Scientist: How does the starting antibody Fv sit on its target, an MGMT family protein from Desulfuromonadales?

The target sequence is: MAEKKTGLLFQCIYTLVKQIPPGYVCSYGCLAQKVGCTARTVGFALSALPARNDVPWQRIVNSRGMISPRADGGRHQLQRDLLEIEGVCFDGTNRIDLIAHGWNFP

The starting design is: VH: EVQLQQSGPELVKPGASVKMSCKASGYDFESYLLHWVKQKPGQGLEWIGYIVPFFGITKYNEKFKGKATLTSDKSSSTAYMELSSLTSEDSAVYYCARLLSEGYWGQGTLVTVSA VL: DIVMTQSPATLSVTPGDRVSLSCRASQSNVYNSHWYRQKSHESPRLLIKYASESASGIPSRFSGSGSGSDFTLSINSVEPEDVGVYYCQNSTYTLITFGSGTKLEIK

Folding the sequences together gives this model.
């Protein structure tokens, strides 16, 4: 029952993430508010994605416009590369301007 | 120290295929996109595509779909590009690179297509 | 696809000159342009990223500006080592496009 409800929640999260176009990002908190869950739940849902997937997980960043550190530093650096090829710019403190690149869900 | 060491020059005949390599060192090979770029003699740079070694996912410039095939071998930290159905238009130097804000380039592989 | 057009195609200068190299994208809303220099028989080298931010180890005489569709690389005082071909490069919608190039020569 709890696992089934968690699976539906994760699919809702993935559906919204897929709506973010290239060159735009959304914070964990903003996505969580749209879904009706916590930012931690969004983070867990994204970390649960299989290696090959069609969800643009790279477009989710923290509220400071930064890539969240993880135990696997390789994913952190890959996220940056994926965002940069989409046209996202990082400043000298490794922050993304969320006014310029932030996605507003309709 | 980030290094991208490319395979040596190739002299090949029209219609053949060629496969070149790019061996990475000094960084976590799986964690970065690796791009390929073409430069015909005396001409500009043309982006071919990239590979994500962690996932084996590729993205191609539409012009090079069917011409170039990008692969990688995680265990040897080596990326490969194969060019098929070679013509004189494929004679160029081919670079592997970590592009955008990183700016690391291999030394290039010269391919010469001659009858 | 975005076409990046550079002008002039060739620029012949005297050491000490201030020069400007132009790069124009075929579409507006280009968020960035990166600049590379390629010396003869060498791989390209990143000079400027995100239109205006200097890459690591790049002399202060190099600067970049512009937004939208028009970008400029400036060299405040050209030195003989600056001979080479300069390329702008854009990344938009997961596509990378290089400009046509500007060859810088010393008179």
């Amino acid at each position: 029952m709890a696992e089934k409800k968690t699976g539906l929640l994760f699919q809702c999260i993935y559906t919204l993430v897929k709506q973010i176009p290239p060159g735009y990002v959304c914070s964990y908190g903003c996505l969580a508010q749209k879904v009706g869950c916590t930012a931690r739940t969004v983070g867990f849902a994204l970390s649960a994605l299989p290696a090959r997937n069609d969800v643009p997980w790279q477009r989710i960043v923290n509220s400071r416009g930064m890539i969240s550190p993880r135990a696997d530093g390789g994913r952190h650096q890959l996220q940056r590369d994926l965002l940069e090829i989409e046209g996202v710019c990082f400043d000298g403190t490794n922050r993304i301007d969320l006014i310029a690149h932030g996605w507003n869900f309709p | 120290e980030v290094q991208l060491q490319q395979s040596g020059p190739e002299l090949v005949k029209p219609g053949a295929s060629v496969k070149m390599s790019c061996k990475a060192s000094g960084y976590d090979f799986e964690s970065y996109l690796l791009h390929w770029v073409k430069q015909k003699p005396g001409q500009g740079l043309e982006w071919i595509g990239y590979i994500v070694p962690f996932f084996g996912i590729t993205k191609y410039n539409e012009k090079f779909k069917g011409k170039a095939t990008l692969t990688s071998d995680k265990s040897s930290s080596t990326a490969y590009m194969e060019l098929s159905s070679l013509t004189s238009e494929d004679s160029a130097v081919y670079y592997c690179a970590r592009l955008l804000s990183e700016g690391y380039w291999g030394q290039g592989t010269l391919v010469t297509v001659s009858a | 696809d975005i076409v990046m057009t550079q002008s002039p195609a060739t620029l012949s200068v005297t050491p000490g000159d201030r020069v400007s190299l132009s790069c124009r994208a075929s579409q507006s809303n280009v968020y960035n342009s990166h600049w590379y220099r390629q010396k003869s028989h060498e791989s390209p080298r990143l000079l400027i990223k995100y239109a205006s931010e200097s890459a690591s180890g790049i002399p202060s005489r190099f600067s970049g500006s512009g937004s939208g569709s028009d970008f400029t690389l400036s060299i405040n005082s050209v030195e003989p080592e600056d001979v080479g071909v300069y390329y702008c490069q854009n990344s938009t919608y997961t596509l990378i496009t290089f400009g046509s190039g500007t060859k810088l020569e010393i008179k």

Colleague: Every structure and outcome here is computed, not measured. With each chain numbered sequentially, the Fv sits on the target's helix around L78 to E86 and neighbouring loops. VH L33, Y50 and L100 and VL S91 and I96 surround target I85. VH V52 and F55 cover target L78, while VH S101 and VL Y50 hydrogen-bond to target E84.

Scientist: VH L33 packs against target D81, L82 and I85, and its backbone bonds to D81. Is L33G predicted to improve on the starting template?

Colleague: No, it is a large step backward, with no reliable docking. Glycine keeps the backbone but removes the side chain, probably leaving a cavity in the hydrophobic core.

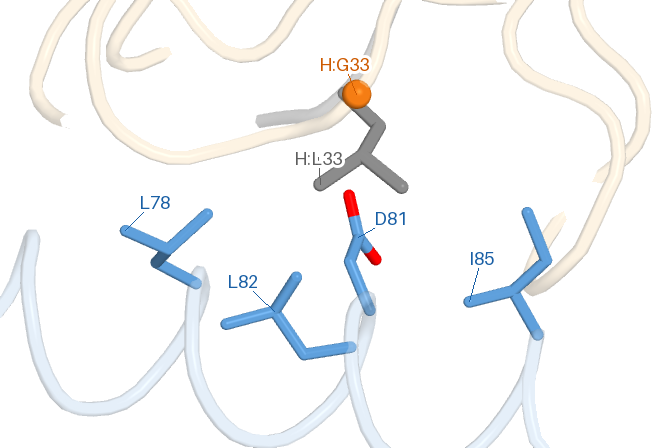
VH L33G overlaid on the earlier pose, with the old side chain gray, the new residue orange and target L78, D81, L82 and I85 blue. Throughout, dashed lines are the polar contacts of just the one model drawn; the text follows the consensus of the predictions, so the two can differ.

Scientist: VH F54 only grazes target R75. Is F54L a gain or a loss?

Colleague: A predicted gain, so it enters the template. Leucine brushes target R75 and L78, although VL T94 loses its backbone bond to target I85. A smaller hydrophobe may fit this edge better, but such light contacts explain little.

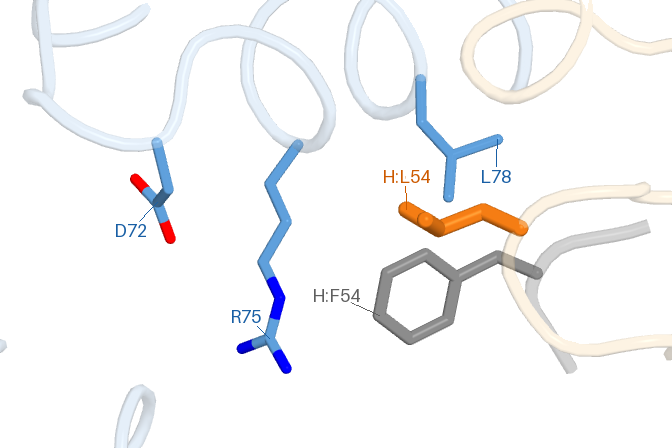
VH F54L with target D72, R75 and L78.

Scientist: VH S31 rests on target G74 and makes a backbone bond with L78, while VH Y50 lies against target I85. Does S31R/Y50K improve binding?

Colleague: No, predicted binding is far worse, and the pose becomes uncertain. Arginine may be repelled by target R75, and lysine may bury a charge beside I85. Either could be responsible.

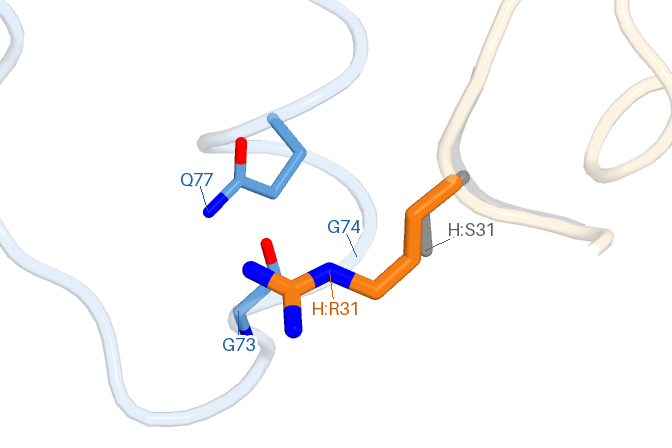
VH S31R overlaid on the earlier pose, with target G73, G74 and Q77.

Scientist: VL V30 has no consistent target contact. Is V30R expected to beat the template?

Colleague: No, it falls far behind, without a dependable pose. The contacts don't explain this, though a long, charged side chain could disturb the loop.

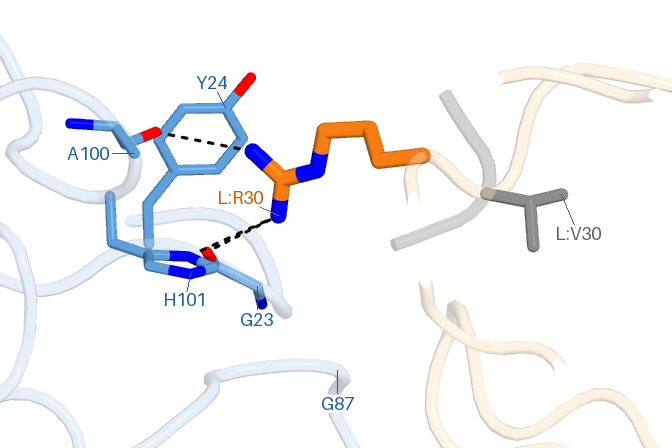
VL V30R with target G23, Y24, G87, A100 and H101.

Scientist: VL Y93 leans on target P22. Does Y93F help or hurt?

Colleague: Seemingly neither in the prediction, so the template stays. Phenylalanine only skims target P22 and E86, and VH I57 slips off target R52. The hydroxyl appears dispensable.

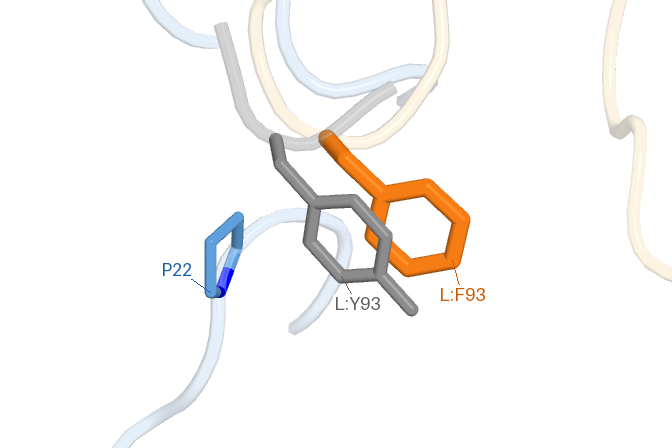
VL Y93F with target P22.

Scientist: VH I57 packs against target R52, and VL N32 against target C89. Does VH I57L/VL N32S strengthen binding?

Colleague: No, it is predicted to be roughly neutral. Leucine keeps the R52 contact, while the shorter serine hardly reaches C89. These edge positions seem tolerant of modest changes.

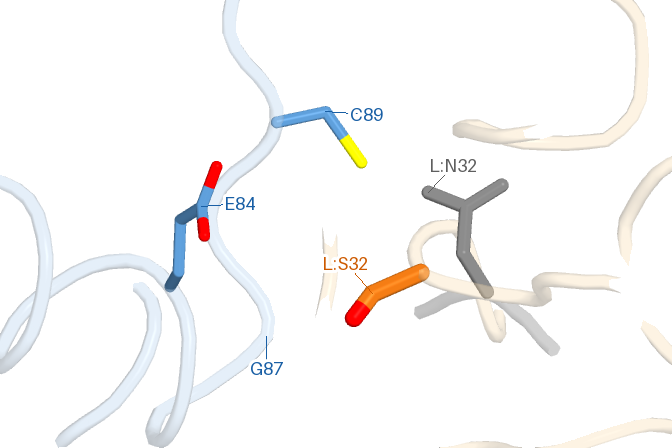
VL N32S with target E84, G87 and C89.

Scientist: VH S31 contacts target G74 and L78, and VH Y32 hydrogen-bonds to target Q77. VL S91 touches target I85 and bonds to the backbone of E84 and I85. Is VH S31D/Y32H/VL S91A an improvement?

Colleague: Yes, a predicted improvement, and all three are carried forward. Aspartate forms a salt bridge with target R75 and keeps the backbone bond to L78. Histidine bonds to both Q77 and D81. Alanine gives up serine's bonds but still packs on I85, and VL T94 regains its backbone bond there. Better polar pairing along the helix may contribute, though no change is isolated.

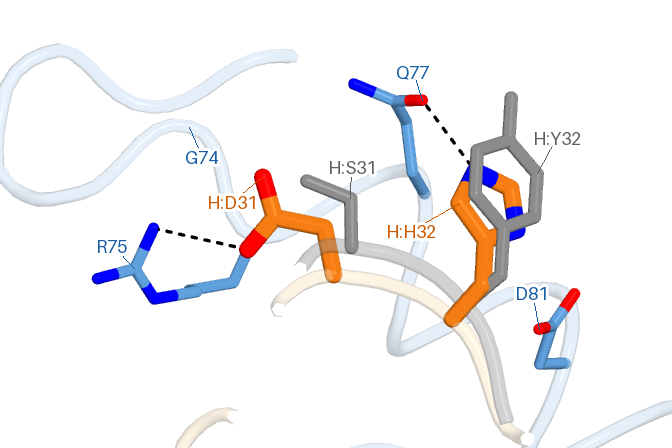
VH S31D/Y32H with target G74, R75, Q77 and D81.

Scientist: VL E53 lightly touches target F90, D91 and G92, and VL T92 grazes target I85 and E86. Is E53Q/T92S a gain or a loss?

Colleague: A computed gain, and both join the template. Glutamine bonds to the F90 backbone and packs against D91, serine stays in light contact, and VL Y50 now rests on target E84. Replacing an acid beside D91 with a hydrogen-bond donor plausibly helps, but the pair shares the credit.

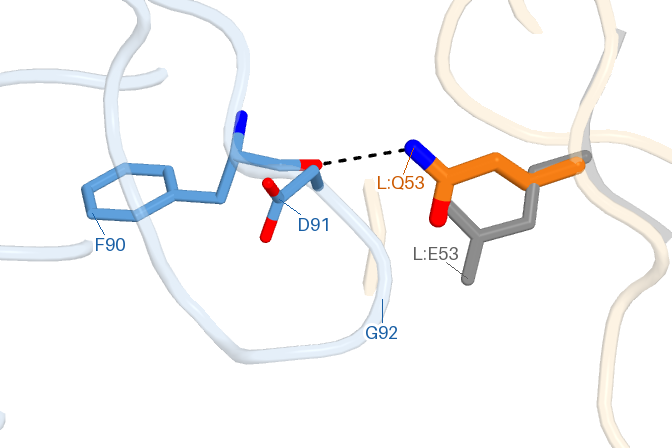
VL E53Q with target F90, D91 and G92.

Scientist: VL S92 brushes target I85, E86 and G87. Does S92H improve binding?

Colleague: No, predicted binding hardly moves. Histidine only skims I85 and E86, while VL Y31 picks up target H101. The ring seems to find no useful partner.

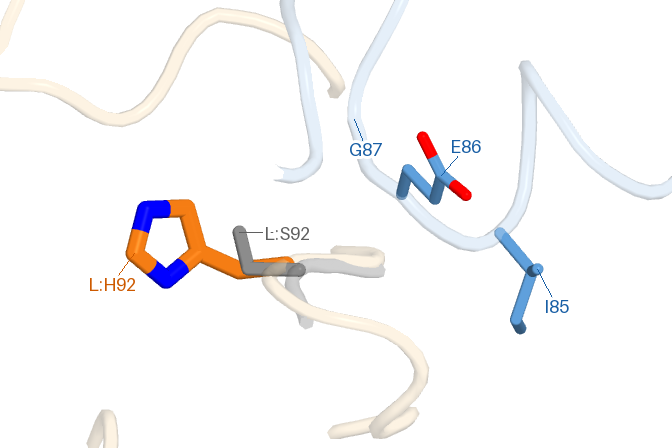
VL S92H with target I85, E86 and G87.

Scientist: VH F55 covers target A51 and L78. VL T94 packs on target I85 and shares a backbone bond with it. Is VH F55M/VL T94I better than the template?

Colleague: No, they are modelled as roughly equal. Methionine loses that packing, but its backbone and that of VH G56 bond to target R52, and VH L54 settles on L78. Isoleucine keeps the I85 contacts and adds target P22 and E86, while VL Y93 leaves P22. Gains and losses may cancel.

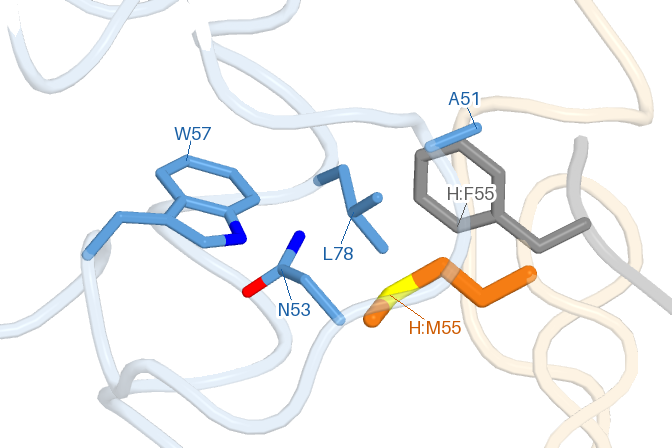
VH F55M with target A51, N53, W57 and L78.

Scientist: VH E102 makes no lasting contact, and VL Y93 sits on target P22. Is VH E102K/VL Y93V a gain or a loss?

Colleague: A wash, by the prediction. Lysine forms a salt bridge with target D81 but also approaches the positive R80, which may offset it. Valine touches P22 only lightly. Elsewhere, new bonds reach target R80 and E84, while VL N32 loses one to target G87.

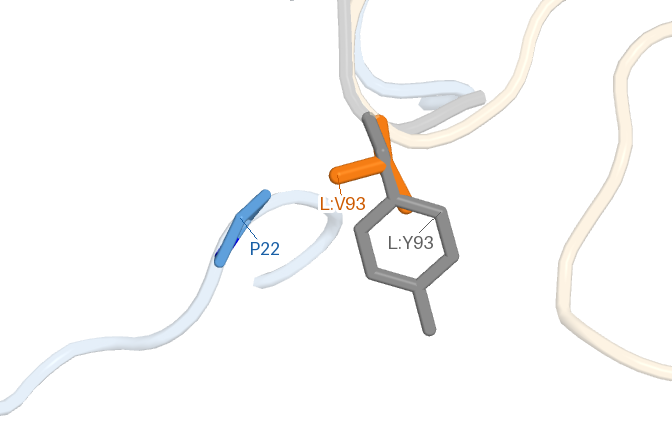
VL Y93V with target P22.

Scientist: In this template, VH D31 touches target G74 and keeps its backbone bond to L78. VL Y50 bonds to target E84 and packs against E84, C89 and F90. Does VH D31L/VL Y50I improve binding?

Colleague: No, the predicted effect is about neutral. Leucine keeps both contacts and adds target Q77. Isoleucine retains only C89, and several other VL contacts lapse. Aspartate's salt bridge is already absent from this template, so the constant feature at VH 31 appears to be the backbone bond.

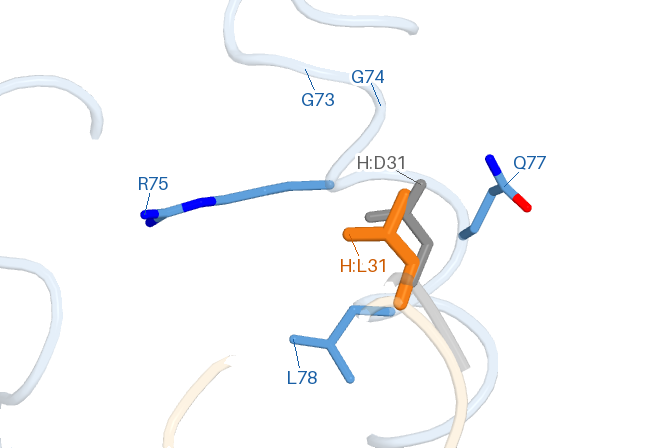
VH D31L with target G73, G74, R75, Q77 and L78.

Scientist: VL Y50 spans target E84, C89 and F90, and VL I96 packs on target I85. Is Y50T/I96F an improvement?

Colleague: No, a large predicted step backward. Threonine makes no stable contact. Phenylalanine still touches I85, but VL A91 no longer does, and VL N32 and Q53 also lose contacts. Since the Y50I mutant holds up, losing tyrosine seems an incomplete explanation. Threonine may be too small and polar, or phenylalanine may crowd I85.

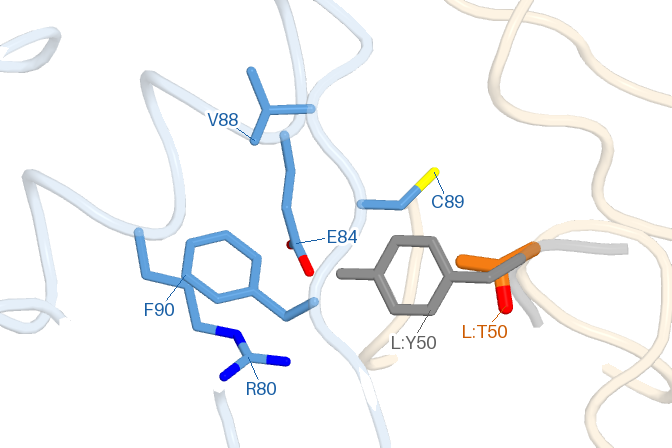
VL Y50T with target R80, E84, V88, C89 and F90.

Scientist: VL S92 has only glancing contact with target I85, E86 and G87. Does S92G help or hurt?

Colleague: Neither, as modelled, and serine stays. Glycine makes a backbone bond with I85 without evident benefit. Together with the histidine result, this suggests the side chain matters little here.

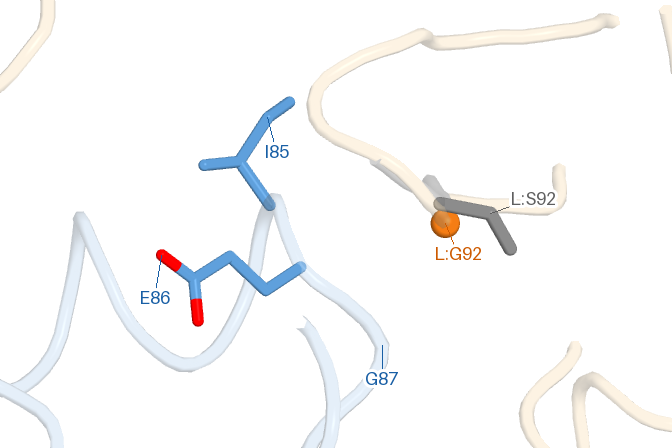
VL S92G with target I85, E86 and G87.

Scientist: VH D31 contacts target G74 and L78, while VL T94 packs against target I85 and bonds to its backbone. Does VH D31N/VL T94G improve binding?

Colleague: Yes, predicted binding improves, and both enter the template. Asparagine keeps aspartate's contacts, and glycine keeps the backbone bond but loses the packing. Neither adds a contact, so the reason is unclear. Glycine might ease the loop's fit, or the neutral amide might be cheaper to bury.

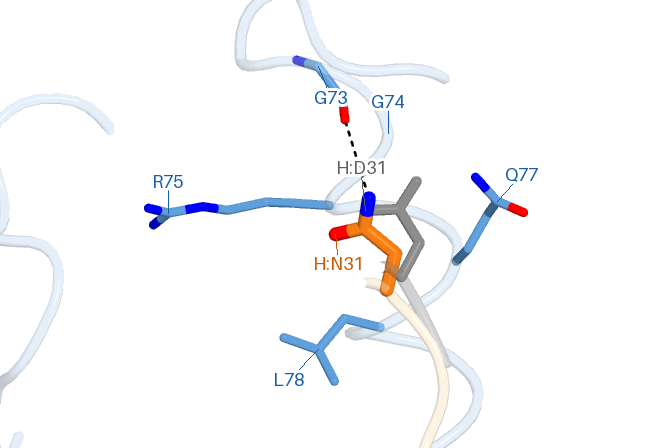
VH D31N with target G73, G74, R75, Q77 and L78.

Scientist: VH I57 grazes target R52, VH L100 packs against target E84 and I85, and VL L95 grazes I85. Is VH I57Y/L100F/VL L95S an improvement?

Colleague: No, the prediction is roughly equal. Each replacement touches the same target residues, and VH F55 adds packing on R52. VH 100 apparently has room for a larger hydrophobe, with no evident reward.

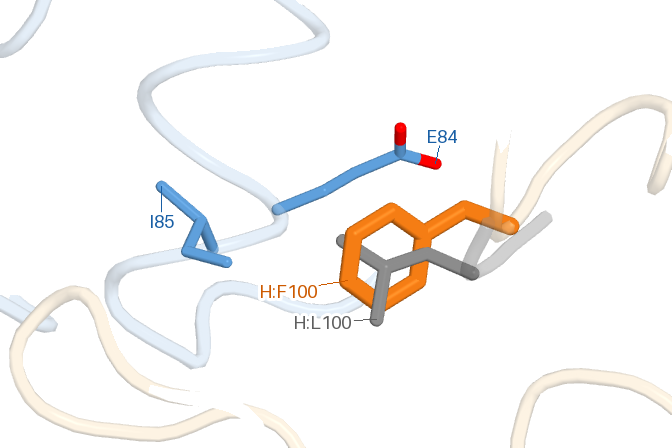
VH L100F with target E84 and I85.

Scientist: Which design comes out best overall?

Colleague: The one carrying VH S31N/Y32H/F54L and VL E53Q/S91A/T92S/T94G. It is predicted to bind far better than the start, with a confidently modelled interface.

Its sequence is: VH: EVQLQQSGPELVKPGASVKMSCKASGYDFENHLLHWVKQKPGQGLEWIGYIVPLFGITKYNEKFKGKATLTSDKSSSTAYMELSSLTSEDSAVYYCARLLSEGYWGQGTLVTVSA VL: DIVMTQSPATLSVTPGDRVSLSCRASQSNVYNSHWYRQKSHESPRLLIKYASQSASGIPSRFSGSGSGSDFTLSINSVEPEDVGVYYCQNASYGLITFGSGTKLEIK

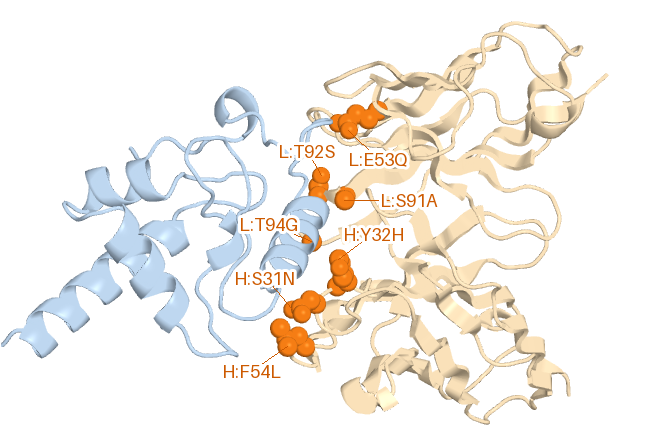
The whole final complex, with the target pale blue, the binder pale orange and the side chains that differ from the start as orange spheres.

Scientist: What does this target want from a binder?

Colleague: The predictions favor a hydrophobic cradle for target I85, built from VH L33, Y50 and L100 and VL A91 and I96, with VH V52 and F55 over target L78 and leucine at VH 54 alongside. Backbone bonds from VH 31, VL 92 and VL 94 hold the helix, and the side chains there can be small.

Around that core, they favor uncharged hydrogen-bonding groups: VH H32 for target Q77 and D81, VH S101 and VL Y50 for target E84, and VL Q53 for the target's F90 backbone. They disfavor glycine at VH 33, arginine at VL 30, and the pairs VH S31R/Y50K and VL Y50T/I96F. The substitutions at VH 57 and VL 93 make little predicted difference, and an extra contact alone does not promise a gain.